Minibinder design against an HTH marR-type domain-containing protein from Pseudomonadota

Target sequence: MRDRLNLMPTMSKNQNSNLEATATRTRRPSLRLTYVIGSLDRILRRRMSEALAPLGLTLAQFTALSVLEAKGQASNAQLAERSFITPQSANEVMNAMASRNWVSREPDPTHGRIVLLQLTDEGRAVLRQCEQAVKTIEKQMLEGIELEAAGSVQRHLETFVRNLRG

Starting binder sequence: MSPEERRRKKEEAIRAYRRETDRFNREHEAASIRIKRAVDEASLSSDAKEKALKEQREEMHRQYDRQRREMKRQFYEQKAQYD

Here is the predicted structure of the unmutated complex.
């Protein structure tokens, strides 16, 4: 575990007694969001992979199906970017899904070397099965959480993503 | 038509197609979000929400596929005029 709480006041020593009290409250160990989010991500990835395995899909394949569903059509480069994987990894995922007739390929009419990918009807059907299989994970995660509180959590997490992207 | 004018017209067609498809794909993604939100906010059971979302997504994708193919067909027809 590499996670470290990084709460820092930057003040002179002569003000330290008053600012230590303030800095101590600001630096409370109980507020370690980066650690908690990382732990949650690891647990979610494991649980989702386990839920998808009986359907014959990897998490990467499910992610790719979801991206193509949302975008309608994408190049391999766009898929890699949206999925945070290398273009080589995206190509391998797409090849596996194409062999199962979940995605189809067509050339970009304006760039002869670029291949565009979209879901087939079969790909959409399997995506629906995967969404159903992972639906219980989110329900379990939110157990005991009121709807408004869940919405607030989502908005804050979206804000964190925007803040770190830039 | 001169070779230079033909090349310019072809480049214009390519740029227009790219802009149109980019806009079309953004609209598709936005529509997906709107459909999900509308279903989530409806006064329906969990099973009814799942069925409604499935049906609306299927219709949206049929319309997307039809329109994408028509846009591509029109582009190839236009491009052929300038090849």
């Amino acid at each position: 575990m590499r996670d470290r709480l990084n709460l820092m006041p930057t003040m002179s020593k002569n003000q330290n007694s008053n600012l230590e009290a303030t800095a101590t409250r600001t630096r409370r160990p109980s507020l370690r969001l980066t650690y908690v989010i990382g732990s949650l991500d690891r647990i979610l990835r494991r649980r989702m992979s386990e839920a998808l395995a009986p359907l014959g899909l990897t998490l990467a394949q499910f992610t790719a199906l979801s991206v193509l569903e949302a975008k309608g059509q994408a190049s391999n480069a766009q898929l890699a970017e949206r999925s945070f994987i290398t273009p080589q990894s995206a190509n391998e995922v797409m090849n596996a899904m194409a062999s199962r007739n979940w995605v189809s390929r067509e050339p970009d009419p304006t760039h002869g070397r670029i291949v565009l990918l979209q879901l087939t009807d079969e790909g959409r059907a399997v995506l629906r099965q995967c969404e159903q299989a992972v639906k219980t994970i989110e329900k379990q995660m939110l157990e005991g959480i009121e709807l408004e509180a869940a919405g607030s959590v989502q908005r804050h997490l979206e804000t964190f993503v925007r803040n770190l992207r830039g | 038509m001169s070779p230079e004018e033909r090349r310019r017209k072809k480049e214009e067609a390519i740029r227009a197609y790219r802009r149109e498809t980019d806009r079309f794909n953004r609209e598709h993604e936005a529509a997906s979000i709107r459909i999900k939100r509308a279903v989530d906010e409806a006064s329906l059971s969990s099973d009814a929400k799942e069925k409604a979302l499935k049906e609306q997504r299927e219709e949206m994708h049929r319309q997307y596929d039809r329109q994408r193919r028509e846009m591509k067909r029109q582009f190839y027809e236009q491009k052929a005029q300038y090849d």

All structures and binding outcomes here are computed predictions, with no affinity measurements behind them.

1. The first variant combines p.Glu29Lys and p.Asp65Gln. In the starting design, which is the first incumbent, Glu29 (helix 1) touches target Ala70 and forms a salt bridge with target Arg82, while Asp65 (helix 2) pairs with target Arg124. The variant is a far poorer predicted binder. It has no reliably modelled placement, plausibly because both acids are gone and Lys29 would repel the arginine that Glu29 attracts.

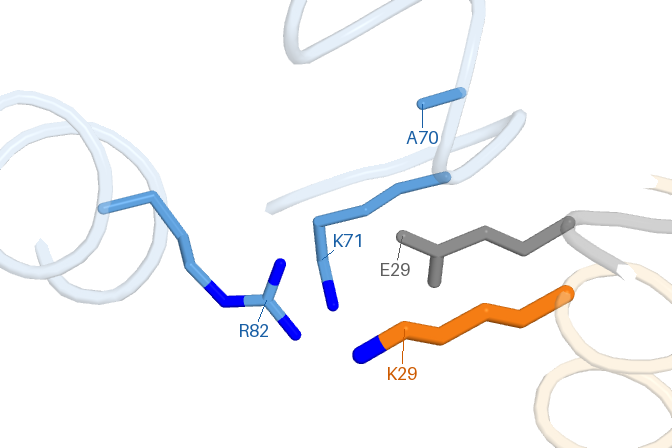
The p.Glu29Lys site with target Ala70, Lys71 and Arg82, showing the old side chain in gray, the new one in orange and target residues in blue. Here and below, any dashes link polar atoms that lie close in one sampled model; only those that persist from model to model count as bonds in the text.

2. Next, p.Tyr17Gln accompanies p.Arg57Asn. Tyr17 (helix 1) lies against the target's Pro109–Thr110 loop, and Arg57 (helix 2) bridges target Glu69 and Glu131. Predicted binding is much poorer. The binder shifts, Gln17 keeps only Thr110, and Asn57 just grazes Glu69. A short, neutral amide probably cannot replace arginine between these acids, though losing the ring may also matter.

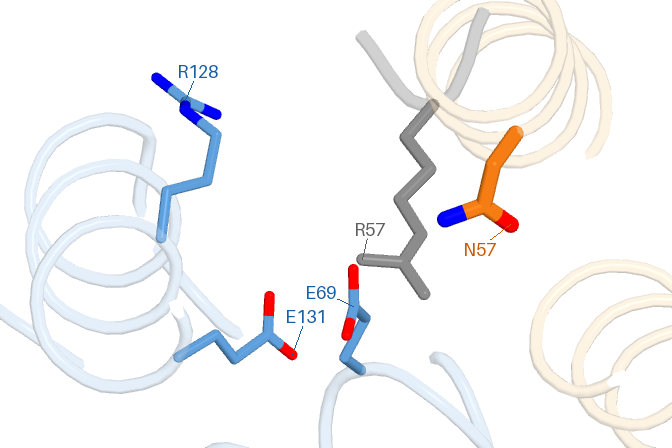
The p.Arg57Asn site with target Glu69, Arg128 and Glu131.

3. The pair p.His61Tyr and p.Asp65Asn alters helix 2, where His61 hydrogen-bonds to target Glu69 and Arg124, and Asp65 pairs with that same arginine. This gives a poorer predicted binder. Tyr61 instead hydrogen-bonds to target Asp121 and the backbone from Leu119 to Asp121, while Asn65 makes no lasting contact. Binder Tyr17 and Arg18 also loosen their hold on target Thr110, so the new bonds may come at a cost elsewhere.

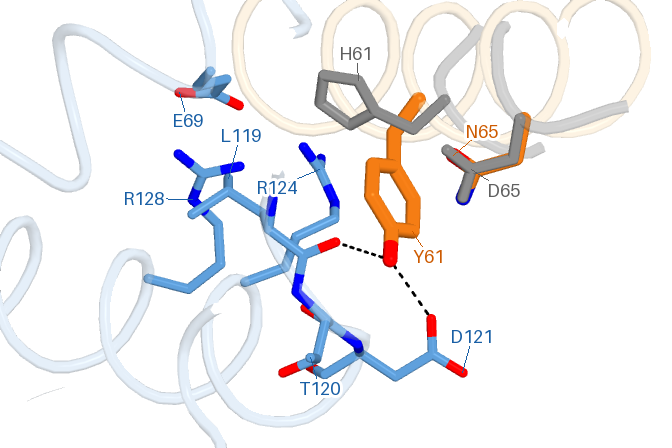
The p.His61Tyr and p.Asp65Asn sites with target Glu69, Leu119, Thr120, Asp121, Arg124 and Arg128.

4. Here p.Glu29Gln replaces the partner of target Arg82, and p.Glu50Thr replaces a helix 2 residue that only brushes target Gln132 and Lys135. The result is a much poorer predicted binder, with no dependable docked arrangement. Glutamine preserves glutamate's shape, so the missing charge is a likely cause, though Thr50, which suits helices less well, could contribute.

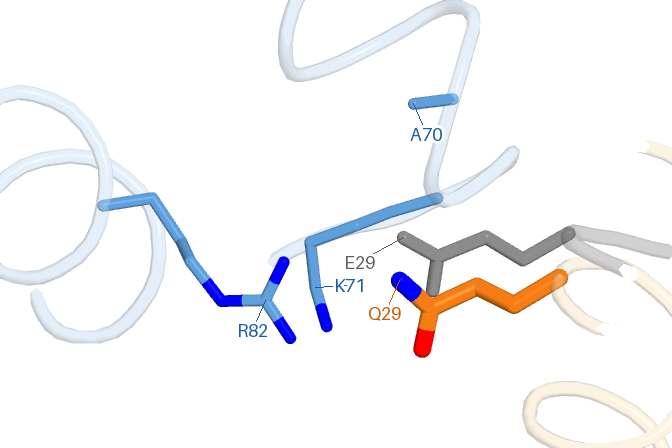
The p.Glu29Gln site with target Ala70, Lys71 and Arg82.

5. With p.Glu29Trp and p.Arg57Tyr, aromatic rings replace the binder's salt bridges to target Arg82, Glu69 and Glu131. The variant is a poorer predicted binder. Trp29 spreads over target Met1, Arg2, Glu69 and Ala70, but Tyr57 finds no stable partner. Added surface contact apparently does not make up for the lost charge pairing.

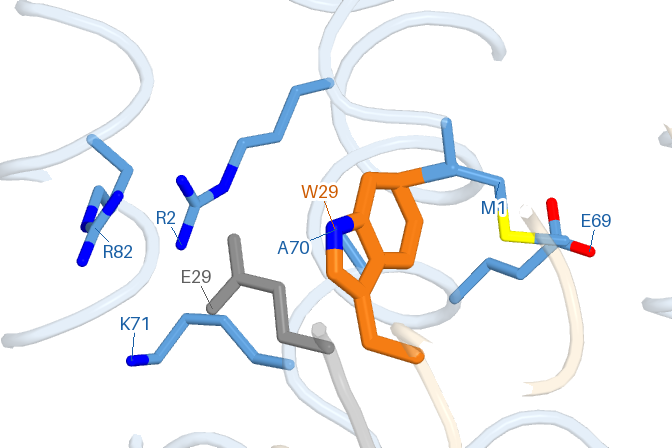
The p.Glu29Trp site with target Met1, Arg2, Glu69, Ala70, Lys71 and Arg82.

6. The substitutions p.His61Asn and p.Phe75Met both fall in helix 2. His61 bonds to target Glu69 and Arg124, and Phe75 rests against target Pro109 and Thr110. Predicted binding becomes far poorer, and the modelled complex is too uncertain to interpret. Asparagine may be too short for this site, but its effect cannot be separated from that of methionine.

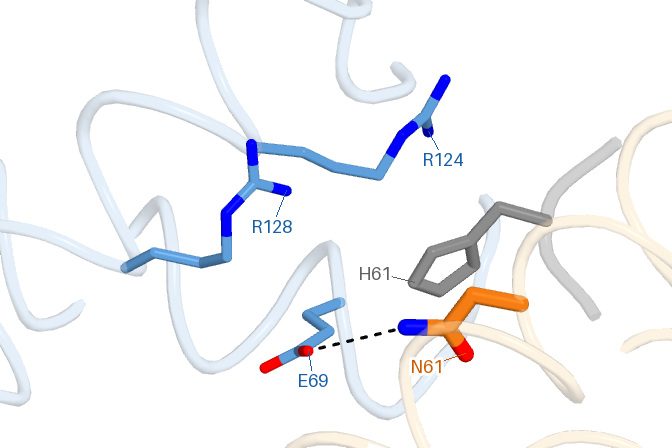
The p.His61Asn site with target Glu69, Arg124 and Arg128.

7. In p.Glu29Ser with p.Arg57Gln, neutral polar residues replace the partners of target Arg82 and of target Glu69 and Glu131. The incumbent remains the better predicted binder. Ser29 hydrogen-bonds to the backbone of target Ala70 and binder Ser32 to Glu69, while Gln57 only skims Glu69 and Arg128. These bonds seem inadequate substitutes for salt bridges.

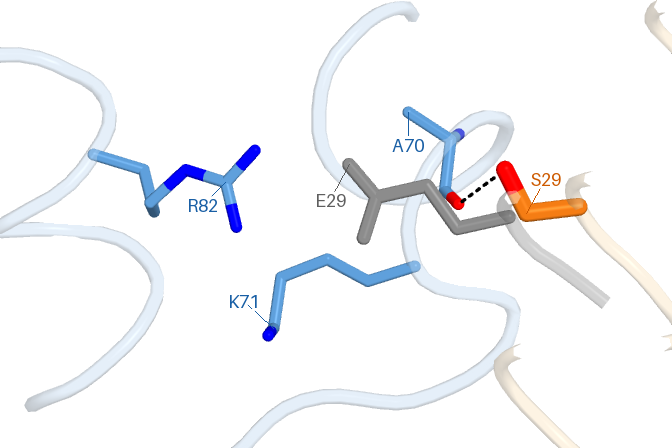
The p.Glu29Ser site with target Ala70, Lys71 and Arg82.

8. This variant carries p.Ile33Tyr and p.His61Arg. Ile33 (helix 1) has no consistent target contact, whereas His61 bonds to target Glu69 and Arg124. It is a better predicted binder and becomes the incumbent, so both substitutions carry forward. Tyr33 reaches target Ala70, binder Ser32 bonds to that residue's backbone, and binder Glu29 settles against target Lys71. Arg61 lies against Arg124 despite their like charges, an arrangement that flat guanidinium groups can adopt. The closer fit around Ala70 may explain the gain, but neither substitution is isolated.

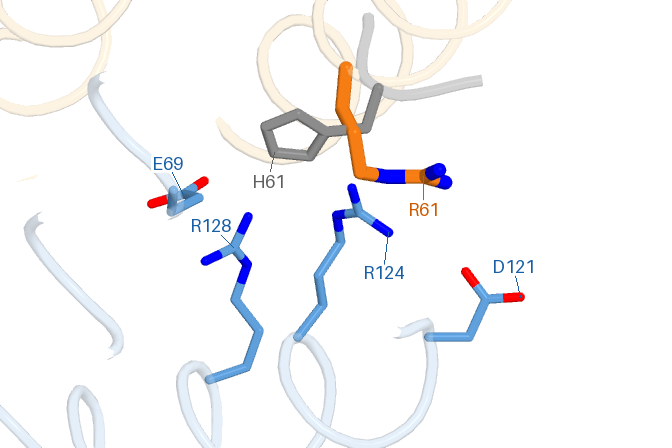
The p.His61Arg site with target Glu69, Asp121, Arg124 and Arg128.

9. On helix 2, p.Lys54Asn changes a residue that grazes target Gln132, and p.Tyr64Phe removes the hydroxyl from a ring touching target Gly72. Predicted binding is better, and this variant takes over as incumbent with both substitutions. Neither new residue holds a target contact. Binder Lys36, Arg68 and Lys72 gain contacts with target Glu131, Gln73 and Pro109, respectively, while binder Asp65 loses its salt bridge, which therefore looks dispensable. The benefit may be indirect, as the substituted sites do not explain it.

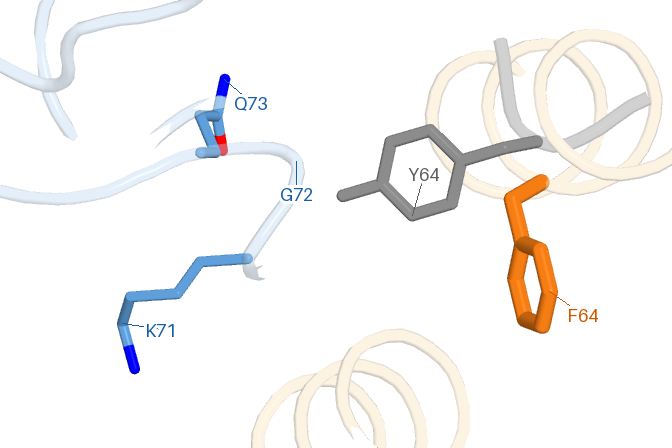
The p.Tyr64Phe site with target Lys71, Gly72 and Gln73.

10. On helix 1, p.Arg18Trp joins p.Leu44Glu. Arg18 hydrogen-bonds to target Thr110 and His111, and Leu44 nestles against target Leu142 and Leu147. A poorer predicted binder results. Trp18 still bonds to Thr110 but loses His111, and Glu44 disengages. A carboxylate is probably ill suited to the leucine patch, though tryptophan's bulk may share the blame.

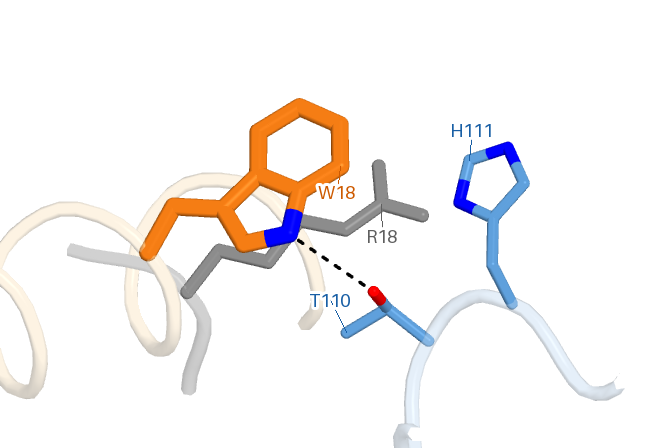
The p.Arg18Trp site with target Thr110 and His111.

11. The pair p.Tyr17Phe and p.Tyr76Arg changes rings that touch target Pro109, with Tyr17 also reaching Thr110. Predicted binding is about the same, and the incumbent stays. Phe17 preserves both contacts, suggesting that the hydroxyl is unnecessary. Arg76 makes no persistent contact, while binder Lys72 gains a hydrogen bond to target Gln73.

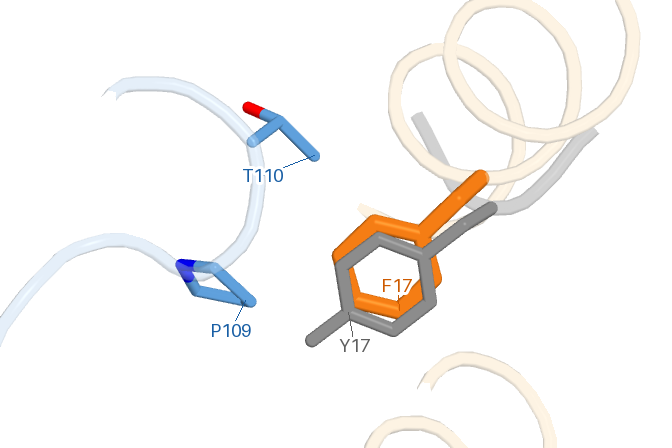
The p.Tyr17Phe site with target Pro109 and Thr110.

12. Both p.Arg18Val and p.Phe75Leu shrink side chains at the same target loop, where Arg18 bonds to Thr110 and His111, and Phe75 covers Pro109 and Thr110. The variant is a comparable predicted binder and is not retained. Val18 touches only Thr110 and Leu75 only Pro109, while binder Lys79 bonds to the Pro109 backbone. Modest nonpolar contact seems sufficient here.

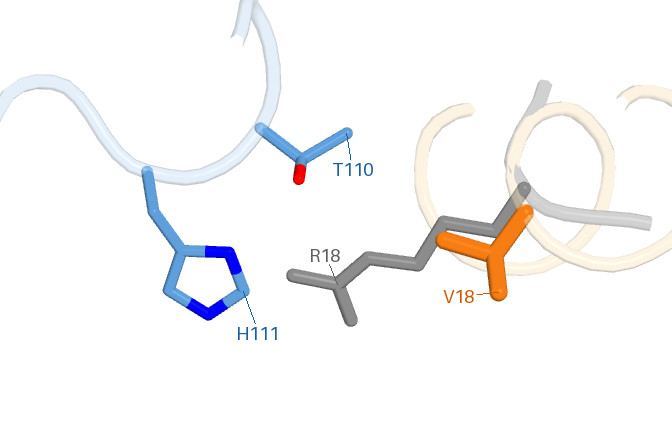
The p.Arg18Val site with target Thr110 and His111.

13. Here p.Arg18Lys changes the hydrogen-bond partner of target Thr110 and His111, and p.Ser45Thr changes a helix 1 residue that brushes target Leu147. Predicted binding is essentially unchanged, leaving the incumbent in place. Lys18 merely leans on Thr110, and Thr45 remains marginal. As with valine, the arginine's hydrogen bonds appear expendable.

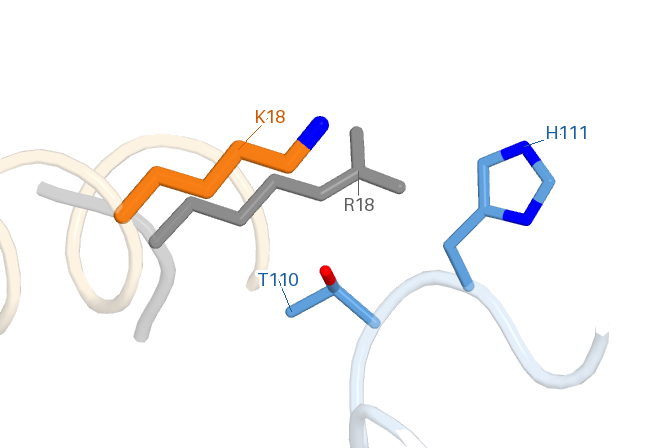
The p.Arg18Lys site with target Thr110 and His111.

14. The variant with p.Lys36Val and p.Arg61His replaces Lys36 (helix 1), which touches target Glu131, and Arg61, which lies against target Arg124. It is a poorer predicted binder. His61 recovers its bond to target Glu69, but Val36 loses contact, and binder Ser32 loses its bond to the target Ala70 backbone. This fits a preference for Arg61, a need for lysine's reach and charge at 36, or both.

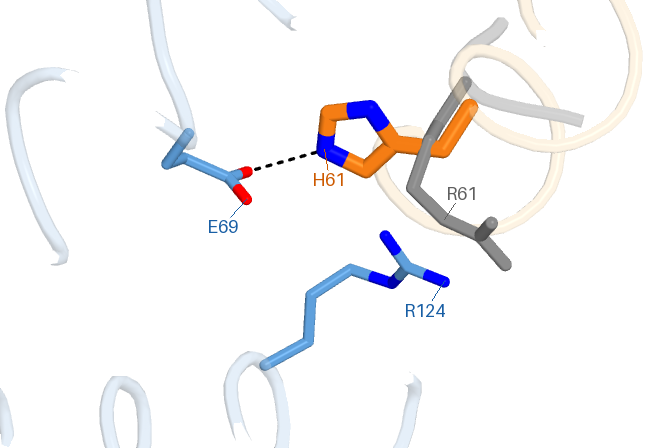
The p.Arg61His site with target Glu69 and Arg124.

15. The combination of p.Glu29Ser and p.Arg57Gln returns on the current incumbent, where Glu29 pairs with both target Lys71 and Arg82, and Arg57 with target Glu69 and Glu131. This time it gives a far poorer predicted binder, with no trustworthy placement. The incumbent may depend on these charges more than the starting design does.

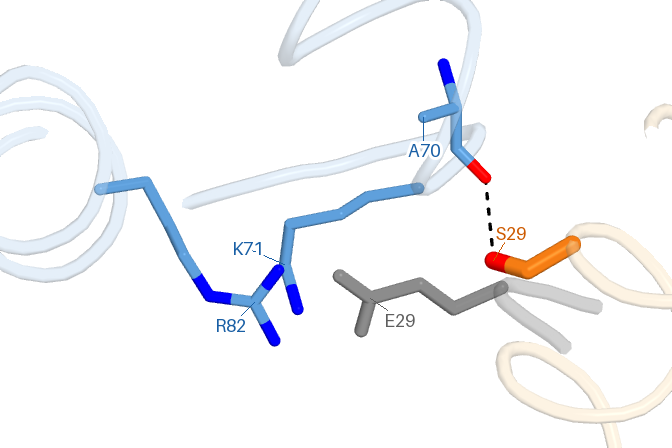
The p.Glu29Ser site with target Ala70, Lys71 and Arg82.

16. Together, p.Lys36Glu and p.Arg57Gln replace basic residues that contact target Glu131, with Arg57 also bridging to Glu69. Predicted binding is far poorer, and no convincing complex emerges. Removing positive charge and adding an acid probably turns attraction to this patch into repulsion.

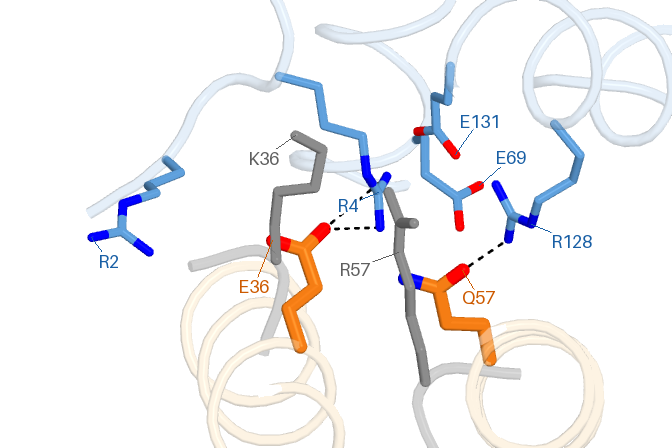
The p.Arg57Gln and p.Lys36Glu sites with target Arg2, Arg4, Glu69, Arg128 and Glu131.

17. In p.Glu29Arg with p.Leu44Glu, the first substitution reverses the charge facing target Lys71 and Arg82, and the second alters the contact with target Leu142 and Leu147. The variant is a much poorer predicted binder. Arg29 sits beside the like-charged Lys71, Glu44 only skims Leu147, and binder Lys36 leaves target Glu131. Charge repulsion and lost hydrophobic contact probably both contribute.

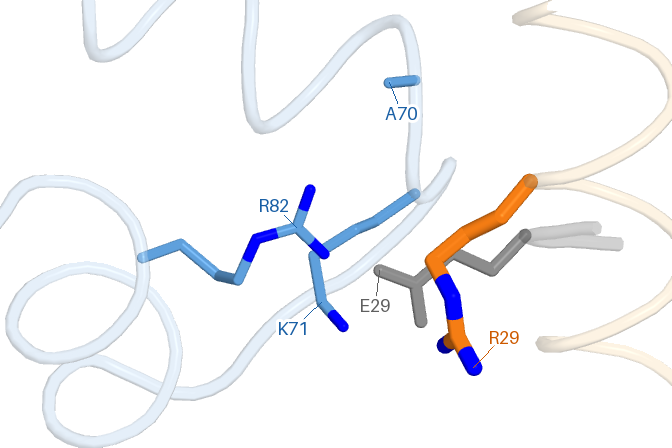
The p.Glu29Arg site with target Ala70, Lys71 and Arg82.

The best design is variant 9, which carries p.Ile33Tyr, p.Lys54Asn, p.His61Arg and p.Tyr64Phe. It is a far better predicted binder than the starting design, and its interface is modelled with confidence.

Final binder sequence: MSPEERRRKKEEAIRAYRRETDRFNREHEAASYRIKRAVDEASLSSDAKEKALNEQREEMRRQFDRQRREMKRQFYEQKAQYD

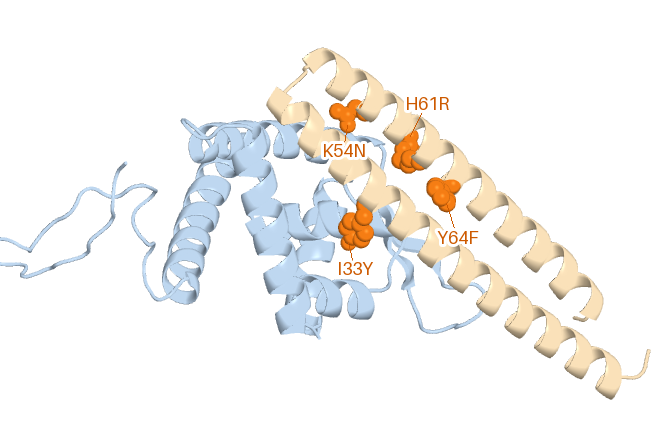
The final complex, with the target in pale blue, the binder in pale orange and side chains that differ from the start as orange spheres.

Because substitutions come in pairs, preferences at single positions are inferences. The predictions most consistently favor matched charges: an acid at binder position 29 for target Lys71 and Arg82, and arginine at 57 for target Glu69 and Glu131. Every variant that replaces either is a poorer predicted binder. They also favor a long basic residue at 36 near target Glu131, a hydrophobic one at 44 against target Leu142 and Leu147, and the combination of Tyr33, which meets target Ala70 and Arg82, with Arg61 beside target Arg124. In the final model, further salt bridges link binder Asp47 and Glu50 to target Lys135, binder Glu58 to target Arg128, binder Arg37 to target Glu158, and binder Lys72 to target Glu106.

The target's Pro109–His111 loop appears more forgiving, accepting either tyrosine or phenylalanine at binder position 17, phenylalanine or leucine at 75, and arginine, lysine or valine at 18. The predictions argue chiefly against neutralizing or reversing the charges at 29 and 57, trading them for aromatic bulk, and placing an acid at 36 or 44.